# Changing a minibinder against a Staphylococcus N-acetyltransferase

Target, a Staphylococcus N-acetyltransferase: MKFSIRKVQTSDVALLRKVSIETFKEAYASDYDKALFDQYFEEAMSLDTLSNELHNSQSHFYFALCDDEIAGYFKLNIGSAQTEPFNSDYAELQRIYLYNAYQGLKLGQFVFDYVTQLAKNLNKRYLWLGVWSENDTAIAFYQKQGLKKIGEHVFKMGDHVDIDWTMELEL

Starting binder: MEFEDFSPEFQELLKKYFEIYRKFYSRKEKQEFFKVLYKFFKKKNPEEAELFKELLKERGLIKF

Predicted complex (target, then binder):
Amino acid sequence: MKFSIRKVQTSDVALLRKVSIETFKEAYASDYDKALFDQYFEEAMSLDTLSNELHNSQSHFYFALCDDEIAGYFKLNIGSAQTEPFNSDYAELQRIYLYNAYQGLKLGQFVFDYVTQLAKNLNKRYLWLGVWSENDTAIAFYQKQGLKKIGEHVFKMGDHVDIDWTMELEL
Amino acid sequence: MEFEDFSPEFQELLKKYFEIYRKFYSRKEKQEFFKVLYKFFKKKNPEEAELFKELLKERGLIKF
Repeated sequence: MKFSIRKVQTSDVALLRKVSIETFKEAYASDYDKALFDQYFEEAMSLDTLSNELHNSQSHFYFALCDDEIAGYFKLNIGSAQTEPFNSDYAELQRIYLYNAYQGLKLGQFVFDYVTQLAKNLNKRYLWLGVWSENDTAIAFYQKQGLKKIGEHVFKMGDHVDIDWTMELEL
Repeated sequence: MEFEDFSPEFQELLKKYFEIYRKFYSRKEKQEFFKVLYKFFKKKNPEEAELFKELLKERGLIKF
């Protein structure tokens, strides 16, 4: 198996949308709600929304490939494209989705190594991301890469509590 | 307002969608999901949807 990364071009918007929807459906298959998901895809993953993100020079999409087939995608943000008010020394890994068929093949490690090199090439000192505090597998993976928790966001509604960690890697 | 103040039917709908919400990677994606949820609920239960929207605003989770 040969892994590679290809930058998503503005002409790829329909393909990016297809990959985004398919990987999203796989990630949330156990909680699938067709009517809600269709509305989410039309609003948050519309061709116009994705095209706007692709035309933003501070928003970078990449396909992850396995033997020249698309295995997933990721989104790296800098500057004002970052989803929280981090400064110009930071890059954000906002999205990373791999099709289920390509999980467990060390593709995640290959992608993460590529992401860190991209951030270095953009002259960034730090990489940051958010992760649900109960996602033990993802947290263990990020800690193995050297990320550390630097903050959190809490969502509470009655007895329902979700905590997201903000994790940082010095590059 | 607390989660238990919603009708039992609405509580079950919210629990279902919180399982999706917690798996998103970024705070912006979570905020976009809540905006879609509001619009989705507004068609079905506009009174509780408006209460949900106001609660999210009070807690700083959504801006308009």

All structures and effects on binding here are a model's predictions, presumably reasonable but never measured.

## Phe24Ile/Val36Phe

Q: In the starting binder, our first working design, loop residue Phe24 touches the target's own Phe24, Tyr28 and Tyr40. Val36 in helix 2 meets target Gln39, Tyr40 and Glu43. True or false: Phe24Ile/Val36Phe is predicted to bind better.

A: False, the two tie in the prediction. Ile24 keeps only target Phe24, while Phe36 adds target Leu36, so loss and gain may cancel.

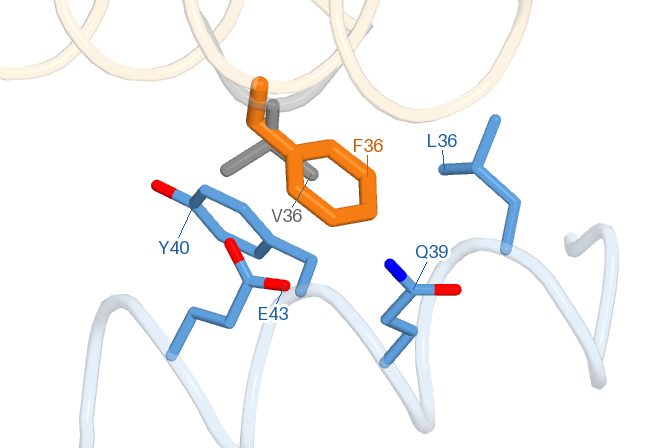
Val36Phe (old side chain gray, new orange) beside target Leu36, Gln39, Tyr40 and Glu43 (blue). These views use one predicted model apiece and draw its polar contacts as dashes; a bond that most other predictions lack is treated as absent in the text.

## Phe24Tyr/Leu37Tyr

Q: Binder Phe24 sits among target aromatics, and Leu37 in helix 2 touches target Leu36. A colleague expects tyrosines at both positions to weaken binding. Does the model agree?

A: Yes, predicted binding is far worse. The mutant finds no reliable placement, leaving no contacts to explain why.

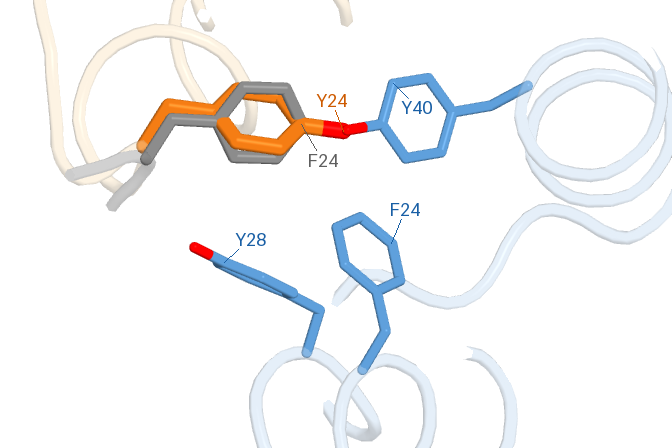
The Phe24Tyr site, with target Phe24, Tyr28 and Tyr40.

## Phe24Tyr/Lys39Asn

Q: The same loop change now accompanies replacement of Lys39, helix 2's salt bridge to target Glu43. How does this look for binding?

A: Poor; predicted binding deteriorates. Tyr24 touches only target Phe24, and Asn39 hydrogen-bonds to target Glu43. Ile24 lost the same packing in a tie, so the added hydroxyl or missing charge may matter more.

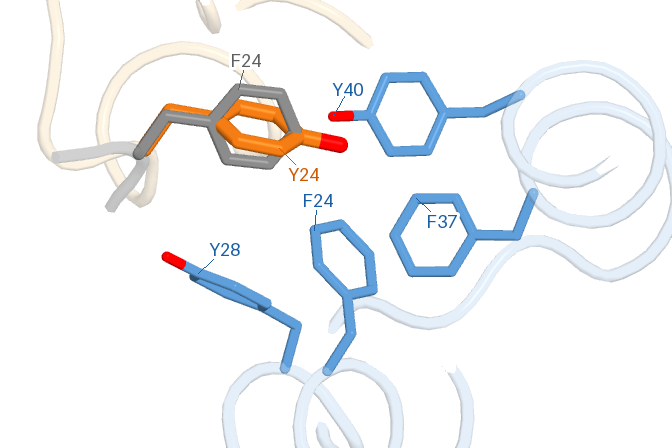
Phe24Tyr with target Phe24, Tyr28, Phe37 and Tyr40.

## Glu4Gln/Phe40Val

Q: Glu4, in the binder's opening loop, lies near the target's similarly charged Asp159. Phe40 in helix 2 covers target Ala35 and Leu36. True or false: this mutant should outperform the working design.

A: False, modelled binding is similar. Gln4 removes the repulsion, and Val40 meets target Leu36 and Gln39, suggesting that a ring is optional there.

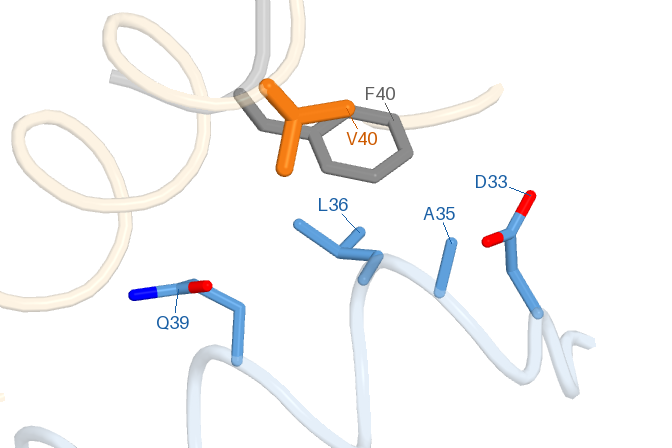
Phe40Val with target Ala35, Leu36 and Gln39.

## Ser26Trp/Val36Tyr

Q: Binder loop residue Ser26 grazes target Thr83, Glu92 and Gln94, while Val36 rests against target Gln39, Tyr40 and Glu43. Would enlarging both hurt binding, as my colleague suspects?

A: Yes, the prediction is worse. Trp26 reaches target Gln94 through Tyr97 and Gly130, and Tyr36 hydrogen-bonds to target Gln39. But helix 1 loses contacts with target Asp31 and Asp33, perhaps because the bulk displaces it.

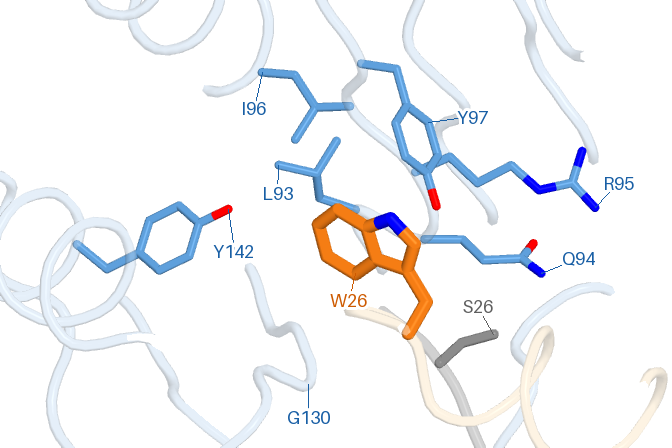
Ser26Trp with target Gln94, Arg95, Ile96, Tyr97 and Gly130.

## Phe3Leu/Phe33Met

Q: The binder's Phe3 lies against target Met157 and Gly158, and Phe33 in helix 2 against target Leu36 and Tyr40. How does replacing both rings look?

A: Unfavorable; expected binding falls. Met33 keeps its partners, but Leu3 makes no lasting contact. Shorter reach or the loss of flat aromatic surfaces could be responsible.

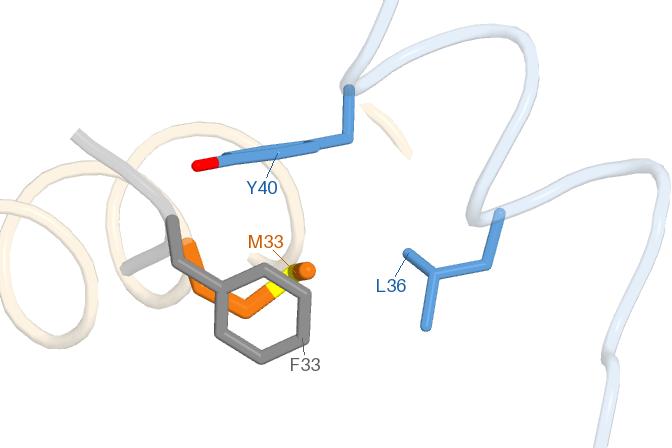
Phe33Met with target Leu36 and Tyr40.

## Tyr25Gln/Phe33Glu/Lys39Thr

Q: Binder loop residue Tyr25 touches target Ile96 and Tyr97, hydrogen-bonding to the former's backbone. Phe33 meets target Leu36 and Tyr40, and Lys39 pairs with target Glu43. True or false: this mutant should bind better.

A: False, it is predicted to underperform badly, with no dependable bound structure. Putting a charge against a hydrophobic surface is one plausible cause.

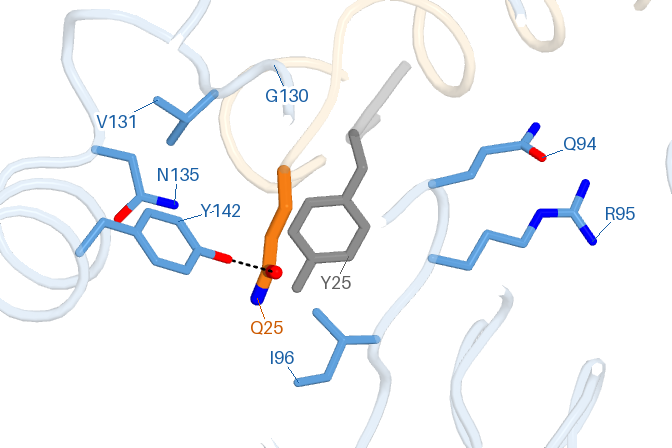
The Tyr25Gln site, with target Ile96, Gly130 and Asn135.

## Arg27Lys/Phe40Tyr

Q: In helix 2, Arg27 leans on target His153, and Phe40 on target Ala35 and Leu36. My colleague expects this mutant to bind more poorly. Is that so?

A: No, predicted binding is comparable. Lys27 only brushes target Glu84 and His153, while binder Tyr40 preserves the ring's contacts. The arginine's packing seems dispensable.

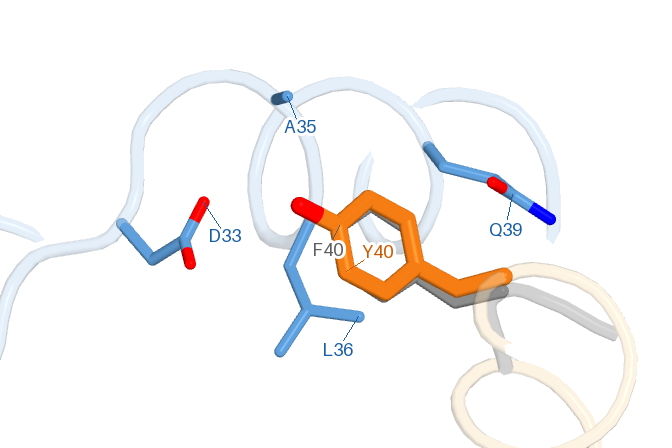
Phe40Tyr with target Ala35, Leu36 and Gln39.

## Arg22Trp/Arg27Lys/Leu55Trp

Q: Arg22 in helix 1 touches target Trp132 and forms a salt bridge with target Asp162. Arg27 meets target His153, and Leu55 in helix 3 meets target Met157. How does this trio look?

A: Poor; computed binding weakens. Both tryptophans reach target Phe155, but Lys27 disengages and the salt bridge disappears. The extra aromatic surface apparently cannot replace what is lost.

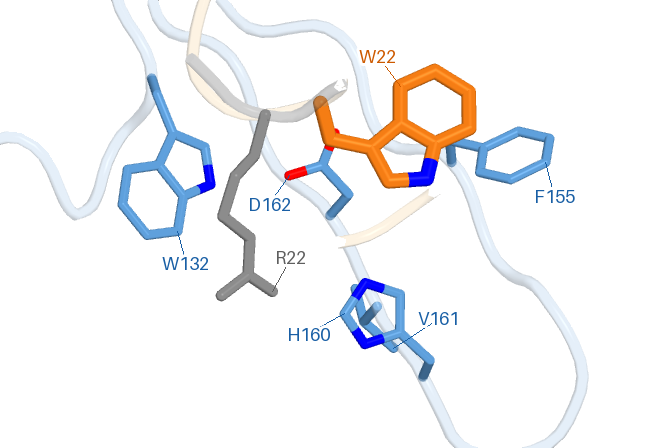
Arg22Trp with target Trp132, Phe155 and Asp162.

## Leu14Arg/Lys28Arg

Q: Leu14 in helix 1 has no consistent partner, and Lys28 in helix 2 touches target Thr83. True or false: arginines here should beat the working design.

A: False, predicted binding drops. Arg14 reaches target Met157 and Arg28 hydrogen-bonds to target Thr83's backbone, but binder Leu55 loses Met157 and Lys23 loses its salt bridge to target Asp31. The new contacts may displace better ones.

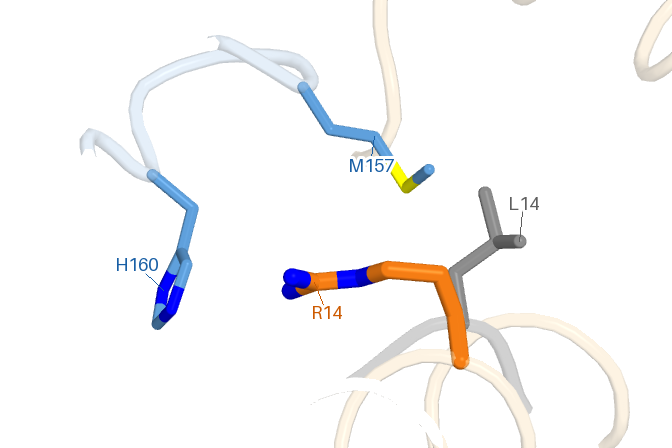
Leu14Arg with target Met157 and His160.

## Glu4Lys/Phe40Tyr

Q: This mutant reverses the binder's charge near target Asp159 and adds a hydroxyl to the ring on target Ala35 and Leu36. Does binding suffer, as my colleague thinks?

A: No, it is predicted to hold steady. Lys4 finds no stable partner and the tyrosine packs as before. Repulsion at position 4 again appears unimportant.

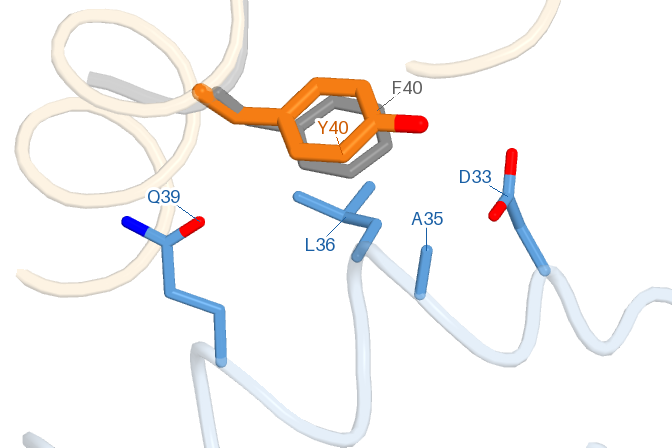
Phe40Tyr beside target Asp33, Ala35 and Leu36.

## Ile20Phe/Arg27Glu/Leu61Tyr

Q: Ile20 in helix 1 touches target Tyr28, Asp31 and Phe37. Arg27 meets target His153, and Leu61 in the binder's tail meets target Phe155. How does this combination look?

A: Promising: predicted binding improves, and this becomes the working design. Phe20 adds target Tyr32. Tyr61 spans target Phe155 through Met157, hydrogen-bonding to the Lys156 backbone. Glu27 keeps target His153 but sits near acidic Asp164. The rings plausibly fill space better, though no change is tested alone.

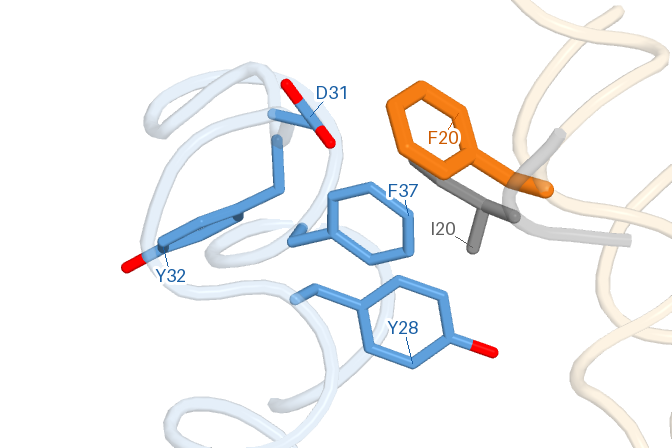
Ile20Phe with target Tyr28, Asp31, Tyr32 and Phe37.

## Leu14Ile/Tyr21Gln

Q: In helix 1, Leu14 still lacks a regular partner, while Tyr21 rests on target Phe155 and Asp162. True or false: this mutant should outperform the new working design.

A: True, modelled binding strengthens, and both changes carry forward. Ile14 reaches target Met157, while Gln21 keeps target Phe155 and hydrogen-bonds to Asp162. Either match could help: hydrocarbon against methionine, or amide against carboxylate.

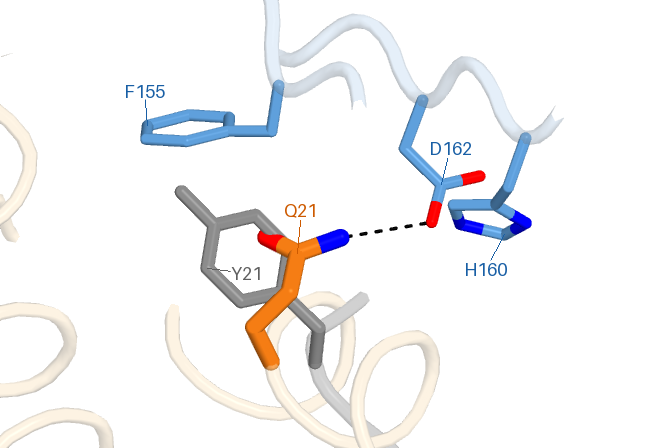
Tyr21Gln with target Phe155, His160 and Asp162.

## Phe20Ile/Phe40Glu/Phe64Glu

Q: Binder Phe20 now touches target Asp31, Asp33, Leu36 and Phe37. Phe40 covers target Ala35, Leu36 and Gln39, and terminal Phe64 has no settled contact. My colleague expects weaker binding from this mutant. Do you?

A: Yes, the prediction is much weaker. Ile20 retains only target Phe37, Glu40 lies against target Leu36 and Gln39, and Glu64 stays unengaged. Lost hydrophobic packing probably contributes.

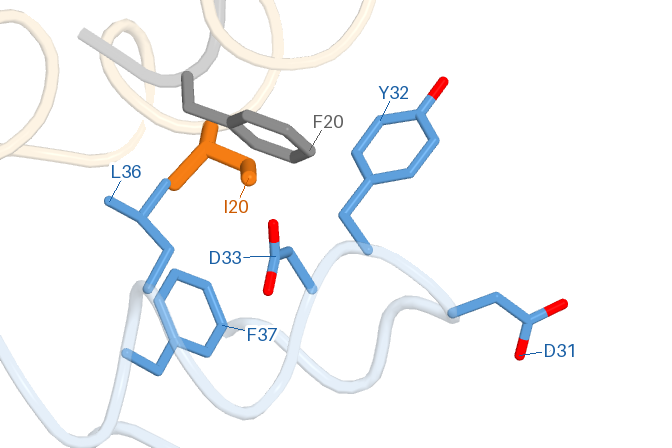
Phe20Ile with target Asp31, Asp33, Leu36 and Phe37.

## Lys23Gln/Leu55Phe

Q: Lys23 in helix 1 lies along target Phe24, Tyr28 and Phe37, and holds target Asp31 by a salt bridge and a hydrogen bond to its backbone. Leu55 touches target Met157. How does this pair look?

A: Very poor; predicted binding falls sharply. Phe55 keeps its partner, but Gln23 loses target Asp31, Phe24 and Phe37. Lysine's long, positively tipped chain likely suits this aromatic and acidic site.

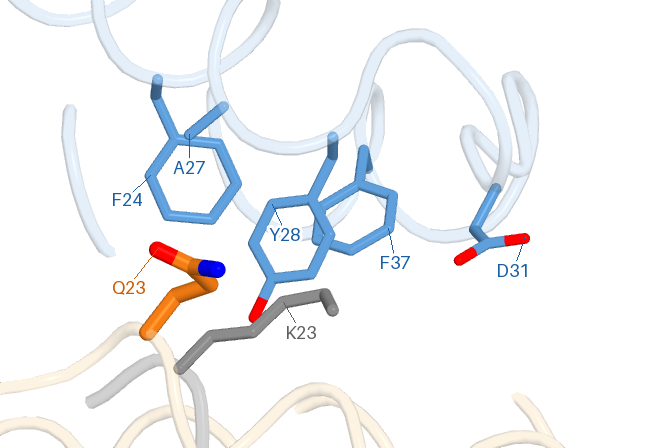
Lys23Gln with target Phe24, Tyr28, Asp31 and Phe37.

## Lys23Asn/Tyr25Ile/Phe33Trp

Q: Binder Lys23 grips target Asp31. Tyr25 now lies on target Gly130 through Trp132 and hydrogen-bonds to Asn135, while Phe33 meets target Leu36, Phe37 and Tyr40. True or false: this mutant should bind more tightly.

A: False, computed binding is far weaker. Ile25 and Trp33 keep their packing partners, but the bonds to target Asp31 and Asn135 vanish, suggesting that these polar links matter.

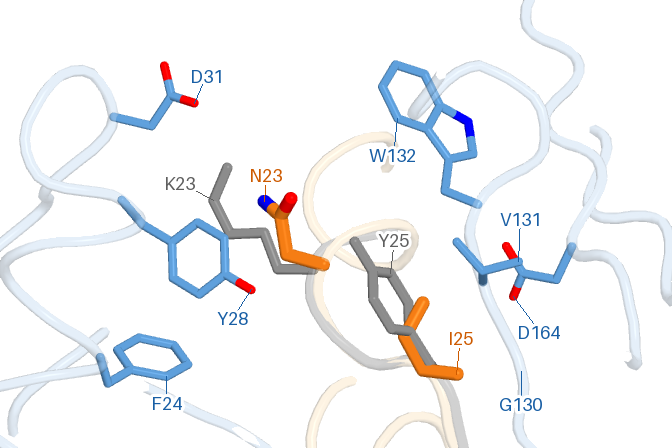
Lys23Asn/Tyr25Ile with target Tyr28, Asp31, Gly130 and Trp132.

## Glu19Lys/Phe40Tyr

Q: Glu19 in helix 1 touches target His160 and sits near acidic Asp31, while Phe40 covers target Ala35, Leu36 and Gln39. Is this mutant a poorer binder, as my colleague believes?

A: Yes, according to the prediction. Lys19 gains a salt bridge to target Asp31 but leaves His160, and the tyrosine loses target Gln39. Those losses may outweigh the attractive charge pair.

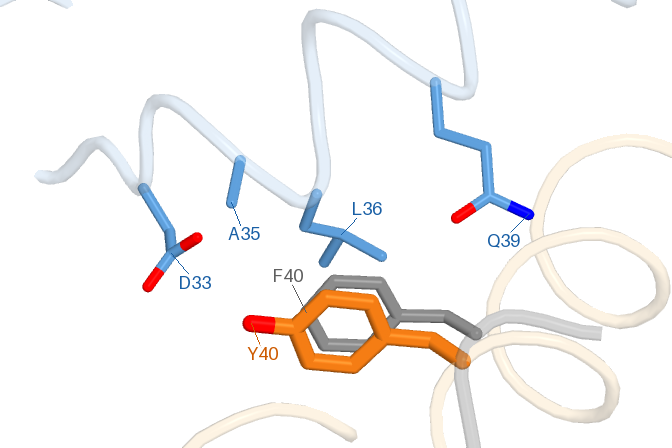
Phe40Tyr near target Ala35, Leu36 and Gln39.

## Arg22Phe/Lys39His

Q: Binder Arg22 now pairs with target Asp31 while touching Trp132 and Asp162, and Lys39 pairs with target Glu43. How do these changes look?

A: Very unfavorable; modelled binding deteriorates greatly. Phe22 keeps only target Trp132, and His39 hydrogen-bonds to target Glu43. Losing the salt bridges is the likely cost.

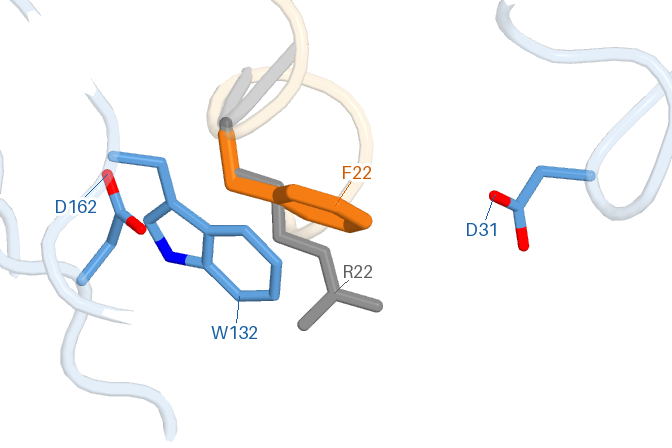
Arg22Phe with target Asp31, Trp132 and Asp162.

## Phe24Ala/Tyr25Met

Q: Binder Phe24 nestles against target Phe24, Phe37 and Tyr40, while Tyr25 engages target Gly130 through Trp132 and Asn135. True or false: this mutant should outperform the working design.

A: False, it is predicted to fall far behind. Ala24 makes only glancing contacts, and Met25 shifts to target Phe24. Without its rings, the loop probably loses its anchorage.

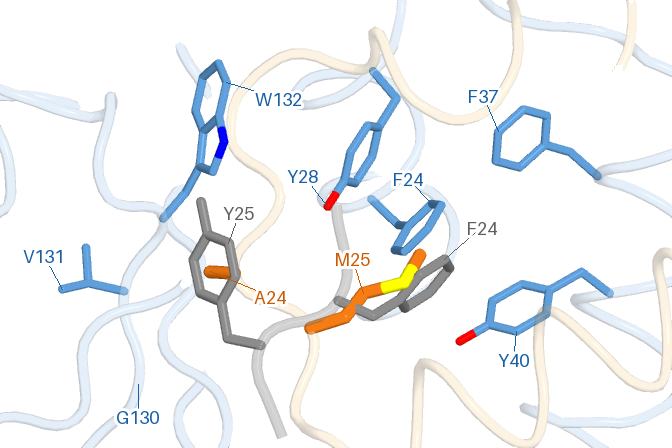
Phe24Ala/Tyr25Met with target Phe24, Phe37, Tyr40 and Trp132.

## What this target wants

The best design carries Leu14Ile/Ile20Phe/Tyr21Gln/Arg27Glu/Leu61Tyr and is predicted to bind far better than the start, with a confidently modelled interface.

Final binder: MEFEDFSPEFQELIKKYFEFQRKFYSEKEKQEFFKVLYKFFKKKNPEEAELFKELLKERGYIKF

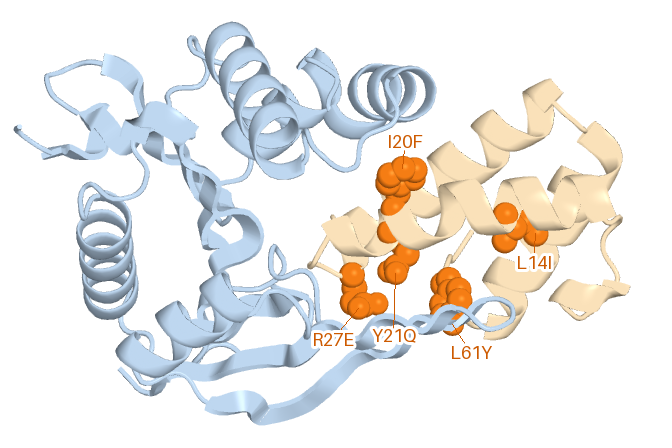
The final complex, with the target pale blue, the binder pale orange and changed side chains as orange spheres.

The predictions favor an interface centered on binder positions 20 to 25, although grouped changes make each residue's role an inference. They prefer aromatics at 20 and 24 against the hydrophobic patch around target Phe37, and tyrosine at 25 by target Trp132 and Asn135. Long positive side chains at 22 and 23 complement target Asp31, and an amide at 21 suits target Asp162.

Around this center, they favor binder Phe3, Ile14, Phe18, Leu55 and Tyr61 enclosing target Phe155 through Met157. Helix 2 supplies Phe33 against target Leu36 and Tyr40, and Lys39 opposite target Glu43. Binder positions 4 and 27 appear more forgiving.

The predictions discourage combinations that remove the positive charge at 22, 23 or 39, strip the central loop of its rings, or put glutamate at 33 or 40. Tyrosine at 24 and tryptophan at 26 also appear only in mutants predicted to bind worse. New contacts seem most useful when the existing anchors stay in place.